Mutations in a minibinder against the regulatory protein RecX

The target is regulatory protein RecX from Eubacteriales, possibly a single domain of it: MNRSCGEAAVRKLADRMMTAAEMKSFLSGKGYEDEEIRQTILQLREDGYLDDRKYCAEYFVVAFRRNKGKYRVFAELRRKGVDEEIIAAAYEDYADEQPVDETSMAREEAEKVLRLAELTPEDPVPDKIRGRIARRLNSLGYGSGIIYAILEELKRGE

The starting design is an 89-residue minibinder: MITKFLVEVEDSKGNKYNGLLLKEDDGIMLVDSFDEKNVEELEKKKTESGDVDDYLDEEDKDDLYADLSKYFGIDLNDNELKIKLNKLN

This is the structural model for those sequences.
């Protein structure tokens, strides 16, 4: 069954939201010609089916609910091909409506590590677990200042 | 509720990696270092095994791949990655 470039794009969008760059890569991988892809993407943008700013807005909801730090979220969006200016503008819109409290989010993640180690925040925390917290927070994209602040909240153990 | 998995990964070069994956309702966490002797103890707790699609939704899979890349240095473009999740009691 042969599908047009536009049909392939619409069917893929029924599966999930995509950035313009992701759609371009998908259609290129299917073997469509560059000019046909360009015209399809322009039409999808005009019709509102591709909107990188809206993509960012929805991405922030999911990513911050999973307690990802801003550095990781922005890096993920850049890897999806969204222009940095669009990411920043979309983030300002998001944060105006839903302030992003990275310190509180990082604290929640540290507490998850503590619970899995069968500790509470009131227990002394061994160096091994402090290191695990630091690595987790770093992987999630929190800045060093936030990581150090969270680690300073913890009681040291021997 | 937390569900635990022993994660076994083999890349296209034959390198093997082990990790402990902790799954919650709203996310996953890969514990990137543990004693290999603990792997033998964890083997005794296995109940069932499967691939990532058997246990993880798309967001959890994305997070797992990001953790694998960050902690193990695995090339995410390696289309011959073999990932096995072993559910633990």
């Amino acid at each position: 069954m042969n599908r047009s470039c536009g049909e392939a794009a619409v069917r893929k969008l029924a599966d999930r939201m995509m950035t313009a760059a992701e759609m371009k890569s998908f259609l290129s991988g299917k073997g469509y010609e560059d000019e046909e892809i360009r015209q399809t993407i322009l039409q999808l943008r005009e019709d509102g089916y591709l909107d990188d700013r809206k993509y960012c807005a929805e991405y922030f909801v999911v990513a911050f609910r999973r307690n990802k730090g801003k550095y990781r979220v922005f890096a993920e969006l850049r890897r999806k091909g969204v222009d940095e200016e669009i990411i920043a503008a979309a983030y300002e819109d998001y944060a105006d409506e839903q302030p992003v409290d990275e310190t509180s989010m990082a604290r929640e993640e540290a507490e998850k590590v503590l619970r899995l180690a069968e500790l509470t925040p009131e227990d002394p925390v061994p160096d091994k677990i402090r290191g695990r917290i630091a690595r987790r927070l770093n992987s999630l994209g929190y800045g060093s200042g936030i990581i150090y602040a969270i680690l300073e909240e913890l009681k040291r153990g021997e | 509720m937390i569900t635990k998995f022993l994660v076994e990964v083999e890349d296209s070069k034959g390198n093997k990696y082990n990790g402990l994956l902790l799954k919650e309702d709203d996310g996953i966490m890969l514990v990137d270092s543990f004693d290999e002797k603990n792997v033998e103890e964890l083997e005794k707790k296995k109940t069932e095994s499967g691939d990532v699609d058997d246990y993880l939704d798309e967001e959890d899979k994305d997070d797992l791949y990001a953790d694998l890349s960050k902690y193990f240095g695995i090339d995410l473009n390696d289309n011959e990655l073999k990932i096995k999740l072993n559910k633990l009691n």

All structures and outcomes described here are computed predictions, plausible but not verified by measurement.

Round 1. The predicted affinity of the E24D variant, set against the starting design, comes out far behind. E24, on the binder's second strand, rests against target K112. Aspartate keeps the negative charge but is one methylene shorter, and the variant cannot be placed on the target with confidence. Reach may matter here, although so modest a contact hardly explains the size of the loss. The starting design remains the incumbent, the best design so far.

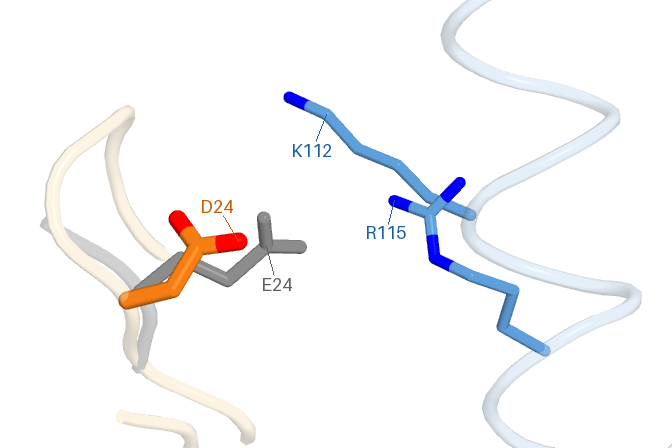
E24D laid onto the earlier design's pose, with the old side chain in gray, the new one in orange and target K112 and R115 in blue. Here and below, any dashes link polar atoms that lie close in one sampled model; only those that persist from model to model count as bonds in the text.

Round 2. What D32E does in the model is reduce binding. The binder's loop residue D32 forms a salt bridge with target R135, whereas the glutamate variant has no reliable bound arrangement. Since the charge is the same, the loop probably depends on holding its carboxylate close to the backbone.

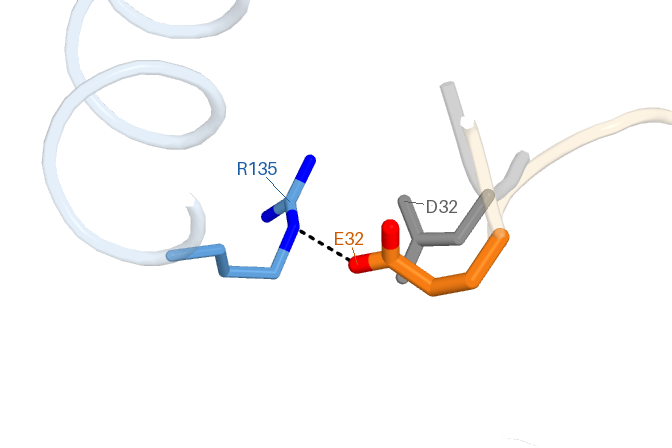
D32E shown with target R135.

Round 3. L22V with N38E is predicted to make the binder much tighter than the incumbent. On the second strand, valine lies against target L116 as leucine does. On the first helix, N38 has no lasting partner, but E38 forms salt bridges with target K128 and R132. The neighboring binder loop also engages: D32 presses against R135, S33 makes a backbone hydrogen bond to R132, and F34 leans on R132. The added charge pairing is a plausible cause, but neither mutation is tested alone. The double mutant becomes the incumbent.

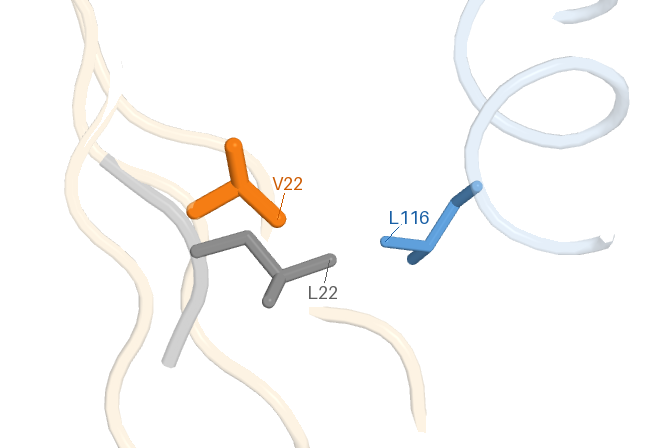
L22V shown with target L116.

Round 4. Taken on its own, S33V appears in the model to disfavor binding strongly. Valine gives up the backbone hydrogen bond to target R132 and finds no stable contact in its place. Binder F34 also leaves R132, and binder Y71 loses its backbone hydrogen bond to R135. A larger, branched side chain may disturb the way the loop sits against these arginines.

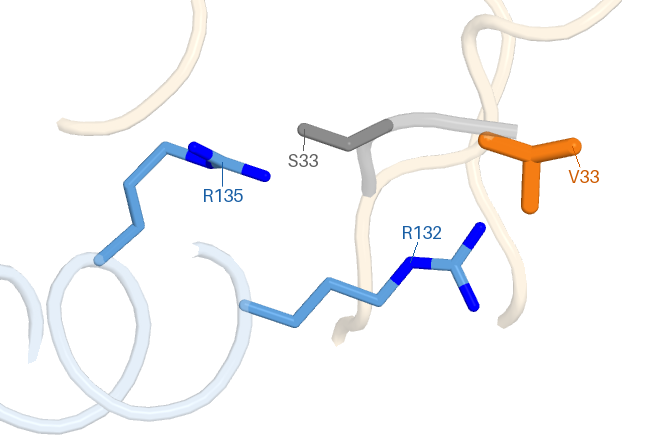
S33V shown with target R132 and R135.

Round 5. With S33E and D35R together, computed binding goes down sharply. In the binder loop, E33 trades the backbone hydrogen bond to target R132 for a salt bridge with R135. The bridge from D35 to target K128 disappears, and R35 only grazes that lysine. Elsewhere, binder E24 gains a bridge to K112, while target R135 loses its packing with D32 and its hydrogen bond with Y71. Placing a positive charge beside a lysine is probably costly, though the effects of the two mutations cannot be separated.

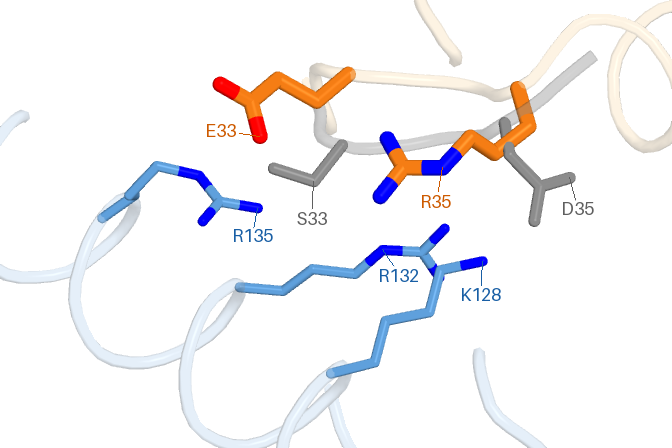
S33E and D35R shown with target K128, R132 and R135.

Round 6. The A66D variant is expected to show weaker binding than the incumbent. A66, on the binder's second helix, only brushes target R72. Aspartate forms a salt bridge with target R79, and binder D63 gains a backbone hydrogen bond to R72, but the new carboxylate also lies close to target E76. Repulsion between the acids may outweigh the gains, even on this largely basic surface.

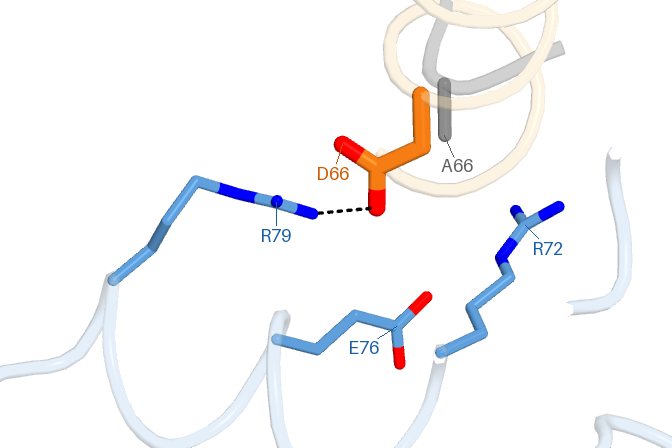
A66D shown with target R72, E76 and R79.

Round 7. The modelled affinity of the K70D variant, set against the incumbent, comes out far behind. K70, on the second helix, lies along target N138 and S139. Aspartate replaces that packing with a hydrogen bond to S139, while target R135 loses its packing with binder D32 and its hydrogen bond with Y71. The long aliphatic stem of lysine seems to supply a fit that a short acid cannot.

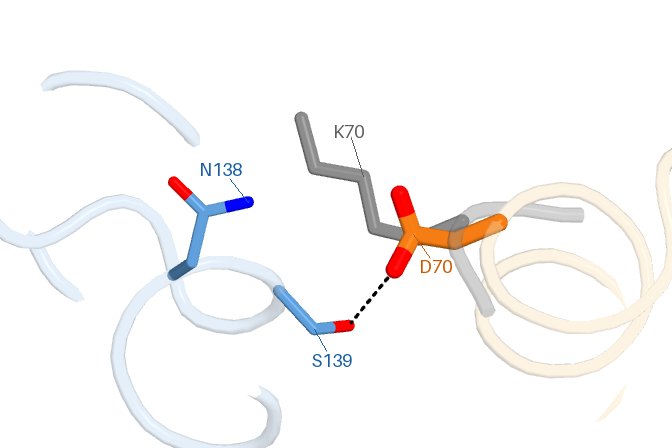
K70D shown with target N138 and S139.

Round 8. What I28A and D32Q do together is greatly reduce predicted binding. In the incumbent, I28 on the third strand makes a backbone hydrogen bond to target R136. Binder D32 makes another to R132, and both packs and pairs its charge with R135. The variant yields no trustworthy complex. Losing the short acid would be consistent with round 2, but trimming the isoleucine may also contribute.

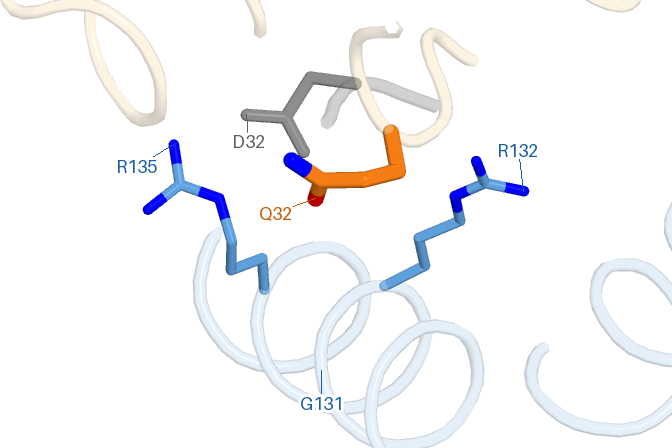
D32Q laid onto the earlier design's pose, with target G131, R132 and R135.

Round 9. E38R is expected to make the binder far looser than the incumbent. The glutamate on the first helix bridges to target K128 and R132, whereas arginine holds no steady contact. Binder S33 and F34 lose their hold on R132, and binder L20 leaves target L116. Repulsion from the basic patch is the likely cause, which supports a role for E38 in round 3, although reversing a charge is harsher than removing it.

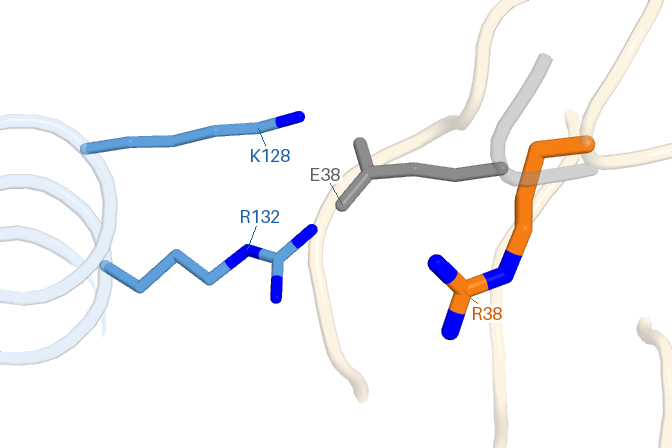
E38R shown with target K128 and R132.

Round 10. Taken on its own, D63S is predicted to disfavor binding heavily. From the second helix, D63 forms salt bridges with target R66, K68 and R72, despite lying near target E76. With serine, the model settles on no convincing placement. A neutral hydroxyl presumably cannot replace a carboxylate within this cluster, and any relief from E76 seems too small to compensate.

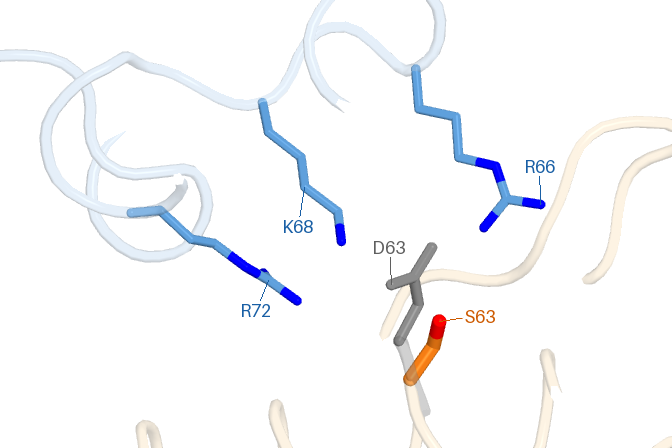
D63S shown with target R66, K68 and R72.

Round 11. What happens to modelled binding with D67H is that it falls steeply. D67, one turn further along the same helix, bridges to target R72 and R136 and hydrogen-bonds to S139. Histidine retains only a glancing contact with S139. Other contacts rearrange: binder M29 reaches L116 and S33 bonds to R135, while K70 leaves S139. The gains apparently cannot replace an acid set between arginines.

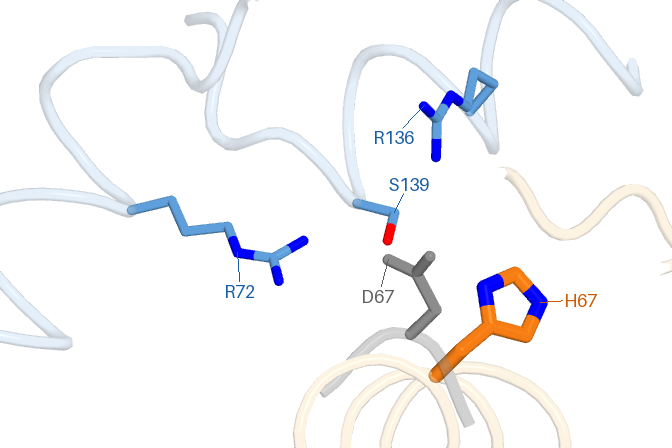
D67H shown with target R72, R136 and S139.

Round 12. The Y71E variant is predicted to bind more weakly than the incumbent. Y71, on the second helix, rests against target R135 and S139 and makes a backbone hydrogen bond to R135. Glutamate keeps only the contact with S139, although binder S33 picks up a hydrogen bond to R135. The lost backbone bond may account for the decline, and the added charge finds no salt bridge to offset it.

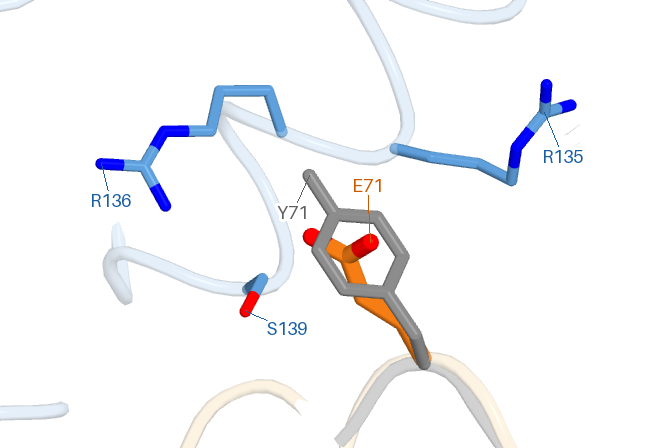
Y71E shown with target R135, R136 and S139.

Round 13. The computed affinity of the Y71N variant, set against the incumbent, comes out ahead. Asparagine gives up the tyrosine's packing but preserves the backbone hydrogen bond to target R135 and adds a hydrogen bond to S139. Read alongside round 12, this suggests that the ring is dispensable and that a compact, neutral amide suits the site better than a longer acid. N71 joins V22 and E38 in the incumbent.

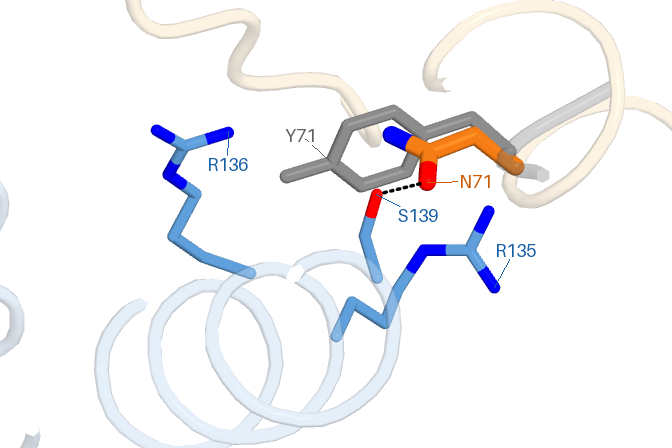
Y71N shown with target R135, R136 and S139.

Round 14. What S33Y does is reduce predicted binding. Tyrosine keeps the loop's backbone hydrogen bond to target R132 and spreads over G131, R132 and R135, while binder E38 gains packing against K128. These contacts do not explain the loss. As with valine, the loop may pay a price for accommodating something larger than serine.

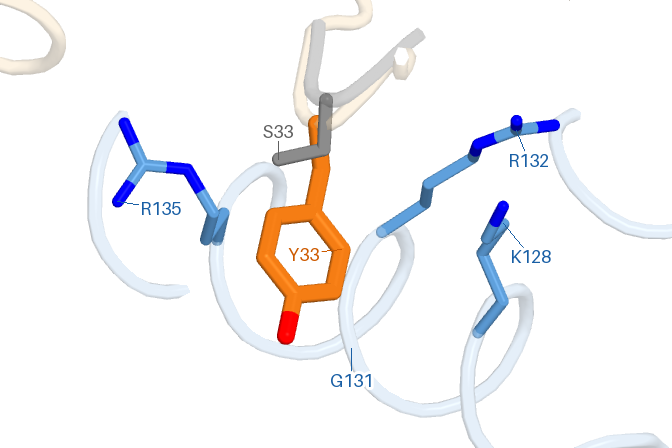
S33Y shown with target K128, G131, R132 and R135.

Round 15. I28W with E59Q makes the binder, by prediction, much looser than the incumbent. On the third strand, W28 loses the backbone hydrogen bond to target R136 and only skims R66 and R136. On the second helix, Q59 still touches target R66 but lacks the salt bridge that E59 makes. A bulky indole could displace the strand, and the neutral amide removes a charge pair, so either or both may be responsible.

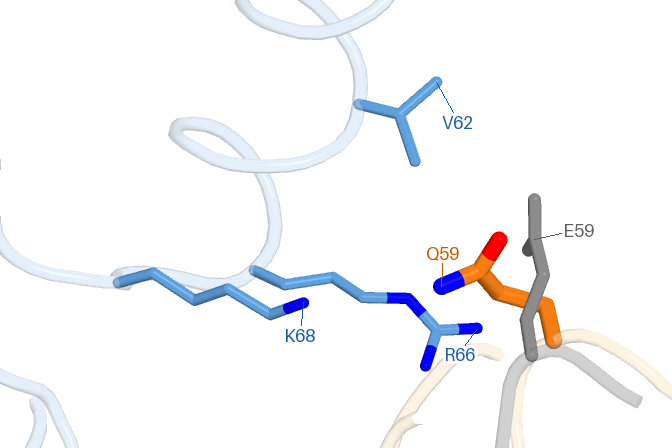
E59Q shown with target V62, R66 and K68.

Round 16. Taken on its own, G27T appears in the model to disfavor binding. G27, on the third strand, scarcely meets target R66. Threonine lies against R66 and hydrogen-bonds to target K112, while binder E24 gains a salt bridge with R115 and D26 a backbone hydrogen bond to R66. The added contacts leave the result unexplained. Glycine may permit a backbone shape that threonine strains.

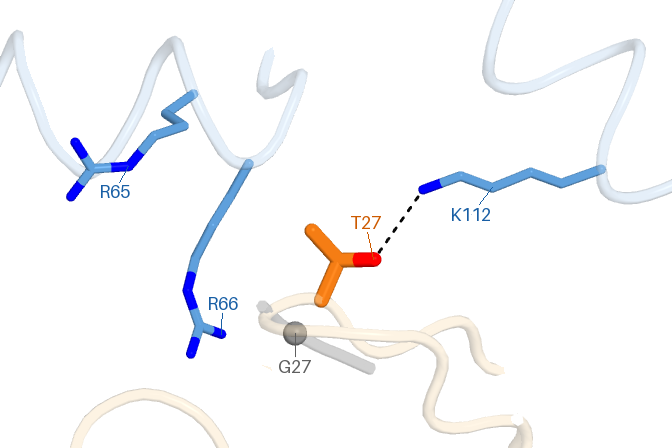
G27T shown with target R65, R66 and K112.

Round 17. With L30F, predicted binding goes up. Leucine and phenylalanine alike make only marginal contact with target R136 from the third strand. Nearby, binder V31 shifts from target R132 to V113 and E38 gains packing against K128, while binder D67 and N71 lose their hydrogen bonds to S139. No direct contact accounts for the gain, so the ring may act by adjusting the binder's own packing. F30 is carried into the incumbent.

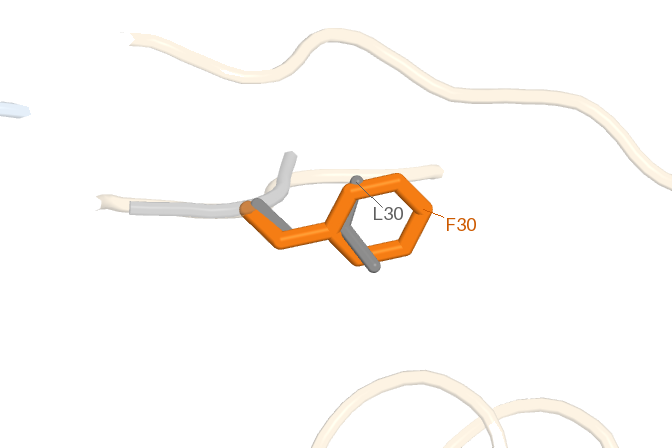
L30F, with no target residue close enough to be drawn.

Round 18. The S33V variant, now made in the presence of F30 and N71, is expected to show weaker binding than the incumbent. Valine again forfeits the backbone hydrogen bond to target R132, leaving only a faint contact, and binder E59 no longer packs against target R66. The penalty is milder than in round 4, but its recurrence suggests that the preference for serine belongs to the loop itself.

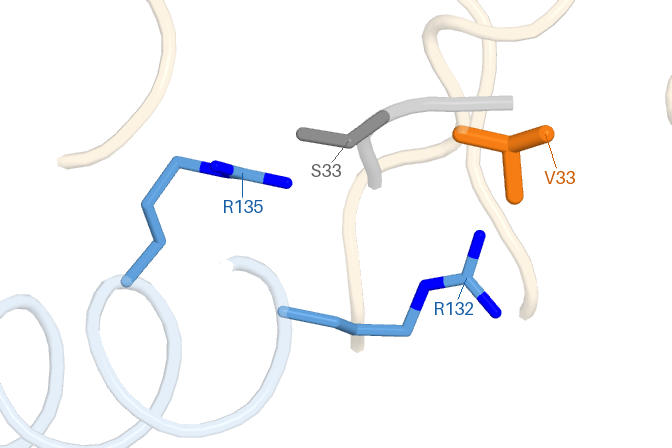
S33V shown with target R132 and R135.

The best design overall comes from round 17 and carries L22V, L30F, N38E and Y71N. It is predicted to bind far better than the starting design, and its interface is modelled with confidence. Its sequence is: MITKFLVEVEDSKGNKYNGLLVKEDDGIMFVDSFDEKEVEELEKKKTESGDVDDYLDEEDKDDLYADLSKNFGIDLNDNELKIKLNKLN

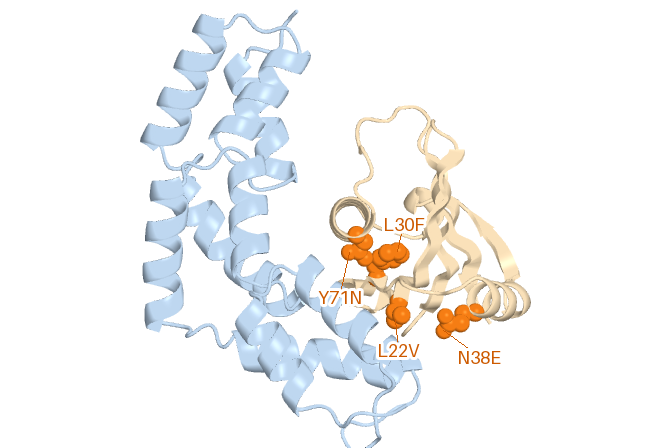
The whole final complex, with the target in pale blue, the binder in pale orange and the side chains that differ from the start as orange spheres.

Against this surface of RecX, the predictions favor acids placed precisely among the target's arginines and lysines. On the binder's second helix, D63 pairs with target R66, K68 and R72, and D67 with R72 and R136, while binder E59 and D60 also bridge to R66. In the loop and first helix, D32 pairs with target R135, D35 with K128, and E38 with K128 and R132. Length matters as well as charge, since aspartate is preferred at binder position 32 and glutamate at 24.

Alongside these charge pairs, the favored design covers target L116 and V113 with nonpolar strand residues: L20, V22, M29 and V31. Binder I28, S33 and N71 make backbone hydrogen bonds to target R136, R132 and R135, respectively. Among the side chains tried on the binder, the predictions prefer glycine at 27, phenylalanine at 30, a small serine at 33, a long lysine at 70 and a neutral asparagine at 71.

The predictions disfavor removing or reversing the paired acids, and enlarging binder positions 27 or 33 even when that adds contacts. They also disfavor adding acids merely because the target is basic: a carboxylate at binder position 66 approaches target E76, and at 70 or 71 it displaces existing contacts without gaining a salt bridge.